# Fitting a nanobody to a charged and greasy helix

The target, a 4-fold beta flower protein from Actinomycetes, poses a mixed chemical problem. One short helix carries a positive charge, a negative charge and exposed nonpolar side chains, with strands and loops alongside. A binder has to cover the greasy surface while accommodating the charges.

Target: MVETTLYNKNGTPQAYIASDGETIYTWDGQAVAYISDGRVFGWNGCHLGWWQDGIVYDGSGSRVGFIGQRCPVVRSISPIKSIKSIRSIKSIRSVPSVRPVLSLGSSQLDLREFLIAGA

Starting nanobody: DVQLVESGGGVVQPGGSLRLSCVASGYDFSFLLMGWYRQAPGKEREKVAHITTNGFTDYADSAKGRFTISRDESKNTVYLQMNSLRPEDTAAYYCRAILIRSARVYWGQGTLVTVSS

Backbone model:
């Protein structure tokens, strides 16, 4: 399975989804977040936002991250991935937030700061 | 709503140090992603550093090795220790808090740092 780059709203590659289709790493090889049932959780179990159709949505339903085919702007070249760090055991997940209306608006958050919020 | 009050700005000579403080109130501090931004005259506001509740830190390239962000849960305060200050560090420095689950962003009023001889 291939790993999928995640871009912020400026086309900057800031993270990637590992070959398991679930685990999100930053370029330094740290697992910071994961996808489960259309939801994005931090490694500490905190519900961060939503995943739908190659787009990461923040807690308000605004777009914070994109796979390449969904990115609304020209994308920068990805850096070289560092060797993945040994993953800690995930914490117990919090109860997910109520799903907002998912919108075409851009998040005020940058993708990296969103993803590491629960690391 | 979250209120943020910065302090510790001032005038300092090149090579000097300052410690900025930001006290947060109006919400449980343990749920706030805290950070520092700055805006120099004629420039856009830029990230300096941020810190998570678990102590994960992230720095802009311009801050690495010179600035240290930290938080004190008992005082609801985030700090920015700025060392080896240069004239290009002159800016208004703003504290920012994010309540991540609602994606709400809160800003302080800023504290001015001037580095000149």
């Amino acid at each position: 399975m291939v790993e999928t780059t995640l871009y912020n709203k400026n086309g900057t590659p800031q993270a990637y989804i590992a070959s398991d289709g679930e685990t999100i790493y930053t370029w330094d090889g740290q697992a910071v977040a994961y996808i489960s049932d259309g939801r994005v959780f931090g490694w500490n179990g905190c519900h961060l936002g939503w995943w739908q159709d190659g787009i990461v949505y923040d807690g308000s339903g605004s777009r914070v991250g994109f796979i390449g085919q969904r990115c609304p702007v020209v994308r920068s070249i990805s850096p070289i991935k560092s060797i993945k760090s040994i993953r800690s055991i995930k914490s117990i997940r919090s109860v997910p937030s109520v799903r907002p209306v998912l919108s075409l608006g851009s998040s005020q958050l940058d993708l990296r700061e969103f993803l590491i919020a629960g690391a | 709503d979250v209120q943020l009050v910065e302090s510790g700005g001032g005038v300092v000579q090149p090579g000097g140090s300052l410690r900025l403080s930001c006290v947060a109130s109006g919400y449980d501090f343990s749920f706030l992603l805290m950070g520092w931004y700055r805006q120099a005259p004629g420039k856009e506001r830029e990230k300096v550093a941020h810190i998570t509740t678990n102590g994960f830190t992230d720095y802009a390239d311009s801050a690495k090795g010179r600035f240290t962000i930290s938080r004190d849960e008992s005082k609801n305060t985030v700090y920015l220790q700025m060392n080896s200050l240069r004239p290009e560090d002159t800016a208004a420095y703003y504290c920012r808090a994010i309540l991540i689950r609602s994606a709400r962003v809160y800003w302080g009023q800023g504290t001015l740092v001037t580095v000149s001889s």

Nothing here was measured: structures and outcomes alike are computed predictions. Numbering runs sequentially along each chain, rather than by an antibody scheme.

The helix presents the target's R112, E113, I116 and A117. The binder's CDR1 and CDR2 cover its nonpolar face, while CDR3 reaches the target's L48 and L109. Each mutant is compared with its parent, the best design so far.

## I98V and S102G

Against the target, I98V with S102G makes for a better predicted binder. Both lie in CDR3. The smaller V98 still rests on the target's L109, and G102, like the serine, only grazes the target's G59 and S60. The binder's I100 loses contact with the target's F114. These contacts do not explain the gain, and neither mutation can be credited alone. Both are carried forward.

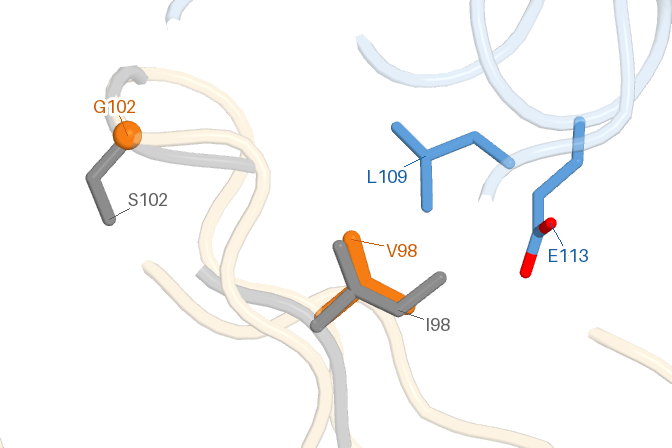
I98V and S102G near the target's L109 and E113, with old side chains gray, new ones orange and target residues blue. The close-ups each come from a single predicted structure, whose polar contacts are dashed; the description keeps to bonds found in a majority of the models.

## L33P, D58Y, L99N and R101K

Carrying L33P, D58Y, L99N and R101K, the binder is predicted to fall far below the parent. In the parent, CDR1's L33 lies against the target's E113 and A117, and CDR2's D58 forms a salt bridge with the target's R112. In CDR3, R101 hydrogen-bonds to the target's S97, while L99 has no lasting contact. The mutant has no reliable pose, and the cause cannot be singled out. The parent stays.

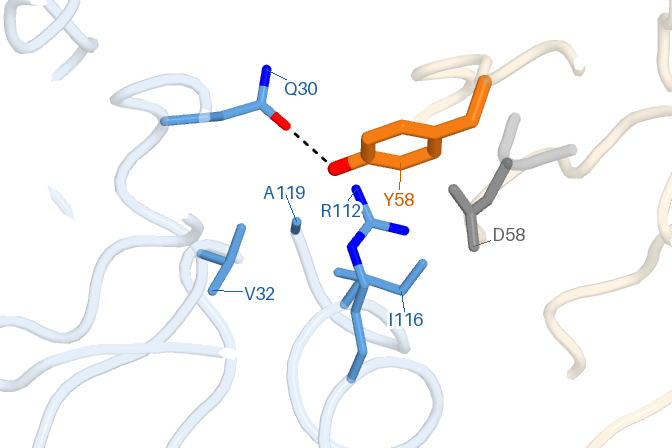
D58Y with the target's Q30, V32, R112, I116 and A119.

## R96A

With R96A, predicted target engagement drops sharply. CDR3's R96 forms a salt bridge with the target's E113, and with alanine the model cannot place the binder confidently. Because this mutation stands alone, it suggests that the acidic side chain needs its positive partner. R96 stays.

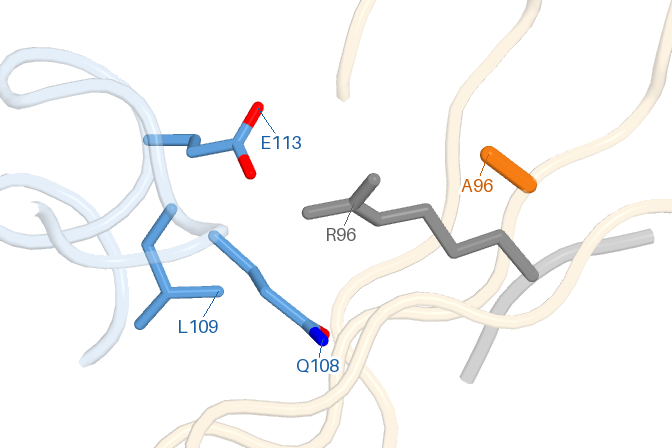
R96A with the target's Q108, L109 and E113.

## F56Y

F56Y makes for a better predicted binder. The CDR2 ring keeps its contacts with the target's Q30, I116 and A119 and adds a hydrogen bond to Q30. The binder's I100 also regains the target's F114. Tyrosine plausibly suits this border between nonpolar and polar surface, offering a ring to one and a hydroxyl to the other. Y56 joins the parent.

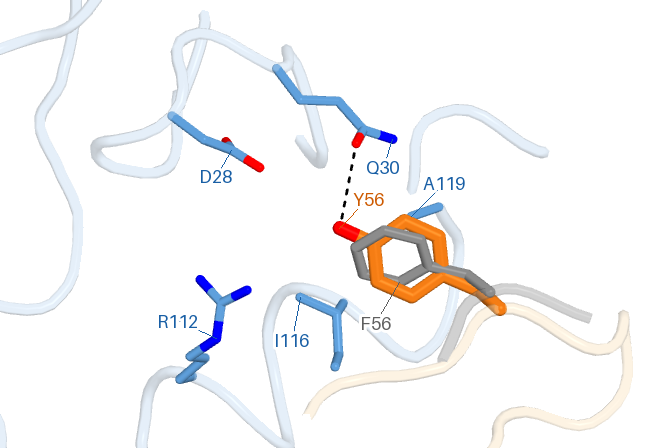
F56Y with the target's D28, Q30, R112, I116 and A119.

## H50N and V105T

The mutant bearing H50N and V105T underperforms the parent in predicted binding. CDR2's H50 leans on the target's E113, and CDR3's V105 on the target's Q108 and L109; their polar replacements only brush E113 and Q108, respectively. The binder's Y37 gains a hydrogen bond to E113, but Y56 loses its bond to Q30, and R96 its bond to the Q108 backbone. Looser packing may be responsible. Neither mutation is kept.

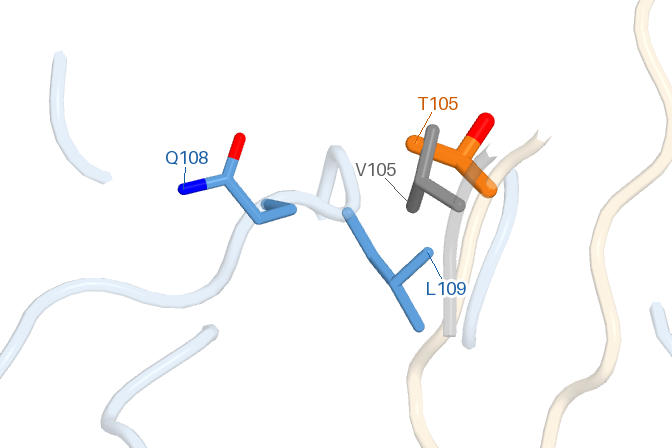
V105T beside the target's Q108 and L109.

## V105F

Modelled engagement is reduced with V105F. The ring contacts the target's Q108 and L109, as valine does, but the binder's Y56 and R96 again lose their hydrogen bonds to the target's Q30 and Q108. Although new contacts form elsewhere, the added bulk may shift the binder unfavorably. The parent is retained.

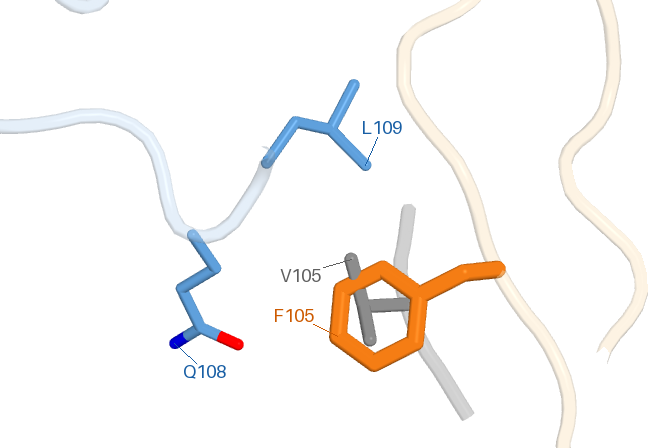
V105F beside the target's Q108 and L109.

## L33T, T52G, D58N and V105I

Together, L33T, T52G, D58N and V105I make for a far worse predicted binder, with no dependable pose. In the parent, L33, T52 and V105 touch the target's A117, I116 and Q108/L109, respectively. Asparagine at binder position 58 also lacks the charge that pairs with the target's R112. Several losses could contribute, and the set is discarded.

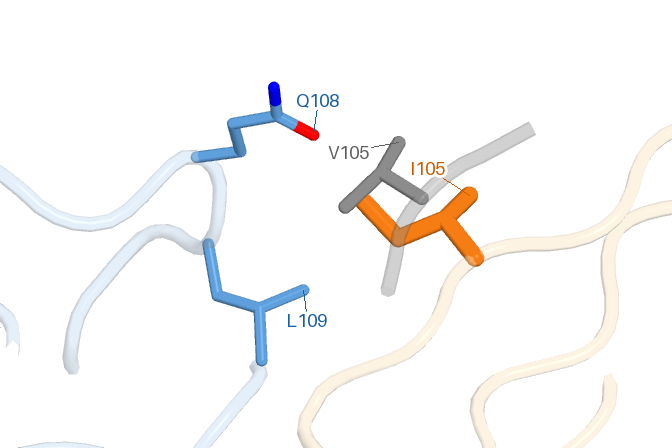
V105I beside the target's Q108 and L109.

## I100V

With I100V, the binder is predicted to underperform the parent by a wide margin. Yet the shorter CDR3 side chain still meets the target's F114 and A117, and the binder's L33 adds a contact with the target's E113. The contacts leave the drop unexplained. I100 stays.

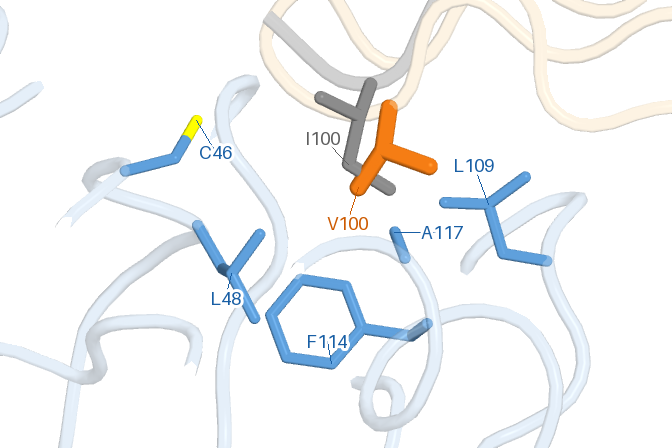
I100V with the target's C46, L48, L109, F114 and A117.

## L33P and D58Y

Under L33P and D58Y, predicted engagement is greatly reduced, and no trustworthy pose emerges. This pair is therefore damaging even without L99N and R101K. Proline may distort CDR1 where leucine covers the target's A117, and tyrosine cannot replace the salt bridge to the target's R112. Their effects remain unseparated, and neither is kept.

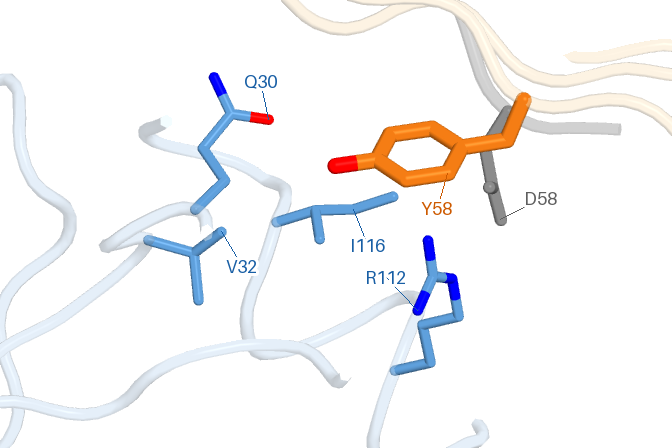
D58Y with the target's Q30, V32, R112 and I116.

## V105G

V105G makes for a better predicted binder, although glycine only skims the target's Q108 and L109 where valine packs against them. The binder's L33 trades the target's A117 for E113 and I116, Y37 gains a hydrogen bond to E113, and Y56 loses its bond to Q30. Given the V105F result, less bulk here may let the binder settle better against the helix. G105 is carried forward.

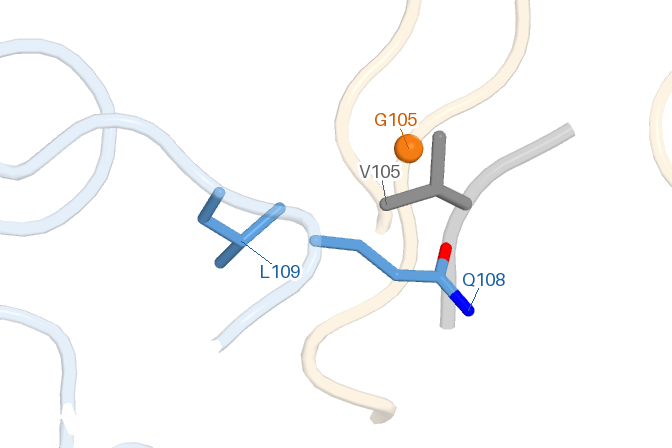
V105G beside the target's Q108 and L109.

## I100V with G105 in place

On this parent, I100V roughly matches the predicted binding of the unmutated design. Isoleucine contacts the target's A117, while valine reaches L48 and F114 as well. The same mutation was very costly alongside V105, so its effect appears to depend on the rest of CDR3. The parent stays.

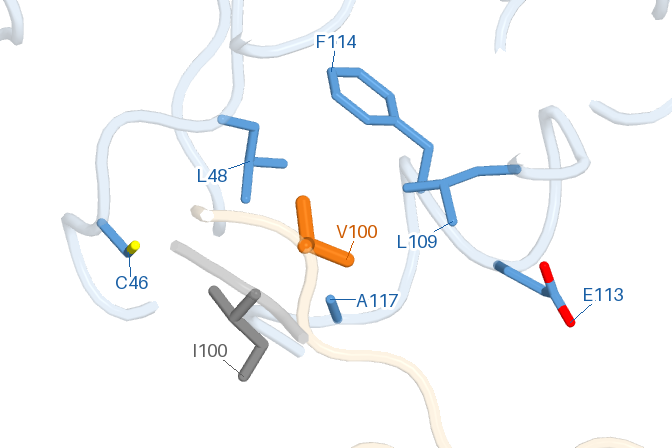
I100V with the target's C46, L48, L109, E113, F114 and A117.

## Y56T, A103L, R104L and G105Y

Combining Y56T, A103L, R104L and G105Y sharply lowers predicted engagement and leaves the pose uncertain. Threonine removes the ring that covers the target's I116 and now hydrogen-bonds to D28. In CDR3, A103 sits against the target's D58, while R104 and G105 skim its Q108 and L109. Crowding there, or the missing ring, could explain the loss. None is kept.

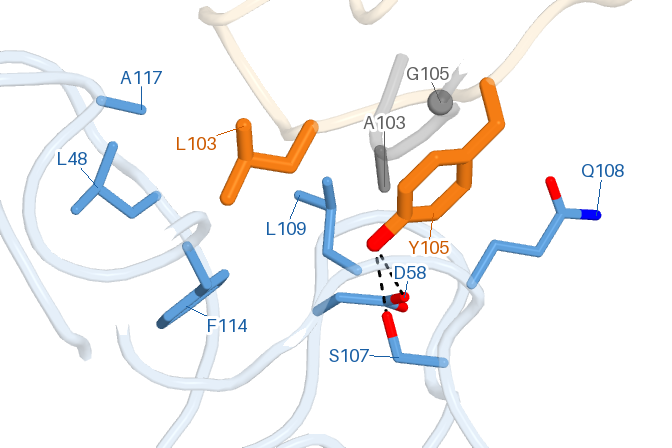
A103L and G105Y among target residues including L48, D58, Q108 and L109.

## D58L, A103V, R104N and G105L

D58L, A103V, R104N and G105L make for a far worse predicted binder, again without a credible pose. The binder loses the charge facing the target's R112, while positions 103 and 105 grow beside the target's D58 and Q108/L109. Either change could matter, as could replacing R104. The parent stands.

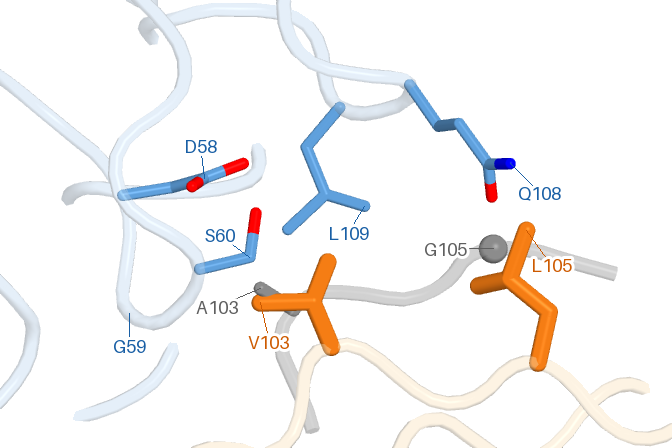
A103V and G105L with the target's D58, G59, S60, Q108 and L109.

## T52I

Carrying T52I, the binder about equals the parent in predicted binding. This CDR2 position exchanges a hydrogen bond to the target's A119 backbone for nonpolar contact with A117. The binder's N54 picks up a bond to that backbone, perhaps compensating, while Y56 loses its bond to the target's D28. T52 stays.

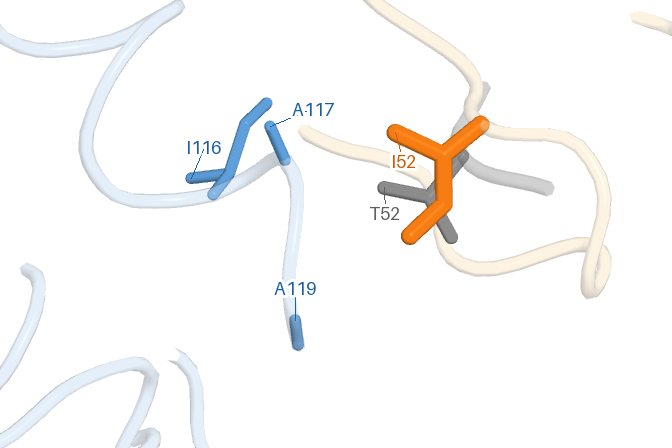
T52I with the target's I116, A117 and A119.

## L32N, I100V, A103G and R104A

With L32N, I100V, A103G and R104A, predicted engagement improves. CDR1's N32 grazes the target's C46 and A117, where leucine has no stable contact. Position 100 moves from the target's A117 to L48, while the binder's L33 and T52 take up A117. G103 only brushes the target's D58, on which alanine rests, and A104 stays lightly against Q108 and L109. A slimmer CDR3 may fit better, though no mutation earns individual credit. All are carried forward.

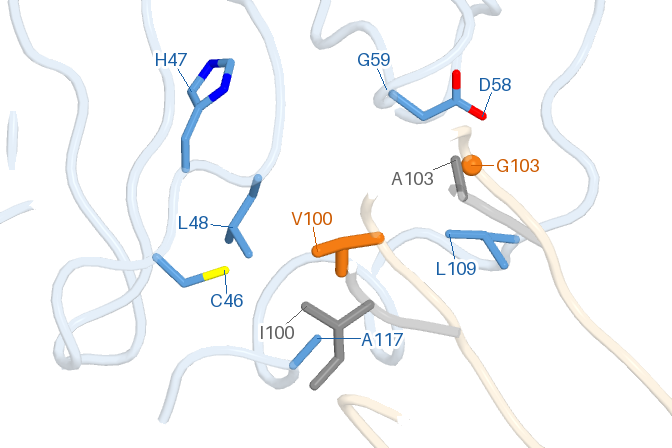
I100V and A103G among target residues including L48, D58, L109 and A117.

## T52V, R96Y, R101F and G103L

T52V, R96Y, R101F and G103L make for a far worse predicted binder that cannot be placed reliably. Valine lacks the hydroxyl of T52, which hydrogen-bonds to the target's A119 backbone, and leucine adds bulk near the target's D58. R101 has no persistent contact to lose. Given R96A, removing the salt bridge to the target's E113 is a likely contributor. The parent is kept.

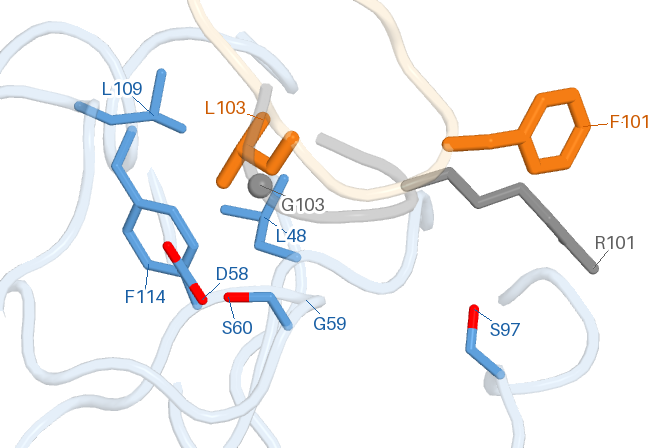
G103L and R101F, laid onto the parent's pose, near target residues including L48, D58, S97 and L109.

## What this target wants

The best design carries L32N, F56Y, I98V, I100V, S102G, A103G, R104A and V105G. It has a confidently modelled interface and is predicted to bind far better than the start.

Final nanobody: DVQLVESGGGVVQPGGSLRLSCVASGYDFSFNLMGWYRQAPGKEREKVAHITTNGYTDYADSAKGRFTISRDESKNTVYLQMNSLRPEDTAAYYCRAVLVRGGAGYWGQGTLVTVSS

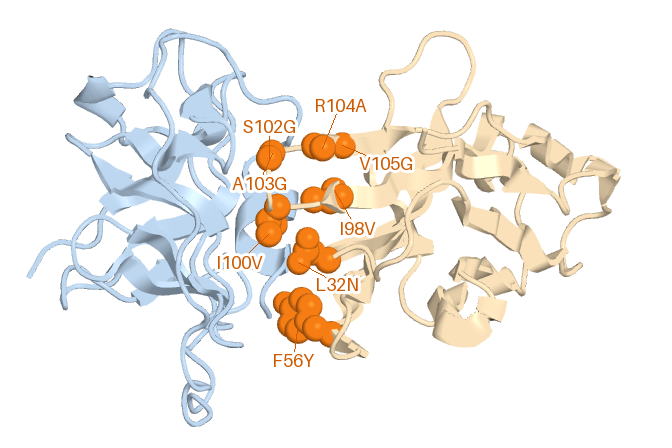
The whole final complex, with the target pale blue, the binder pale orange and side chains that differ from the start as orange spheres.

The predictions favor matching the helix's charges: binder R96 opposite the target's E113, supported by a hydrogen bond from Y37, and binder D58 opposite the target's R112. The evidence for R96 is direct, whereas D58 changes only in combinations.

Around these, they favor leucine at 33 over the target's I116 and A117, tyrosine at 56 across Q30 and I116, and compact nonpolar side chains at 98 and 100 against L109 and L48. Position 52 accepts threonine or isoleucine.

Binder positions 102 to 105 fare best small, with the G105 backbone hydrogen-bonding to the target's Q108. The predictions argue against adding bulk there, removing either salt bridge, or assuming that a mutation behaves alike on every parent.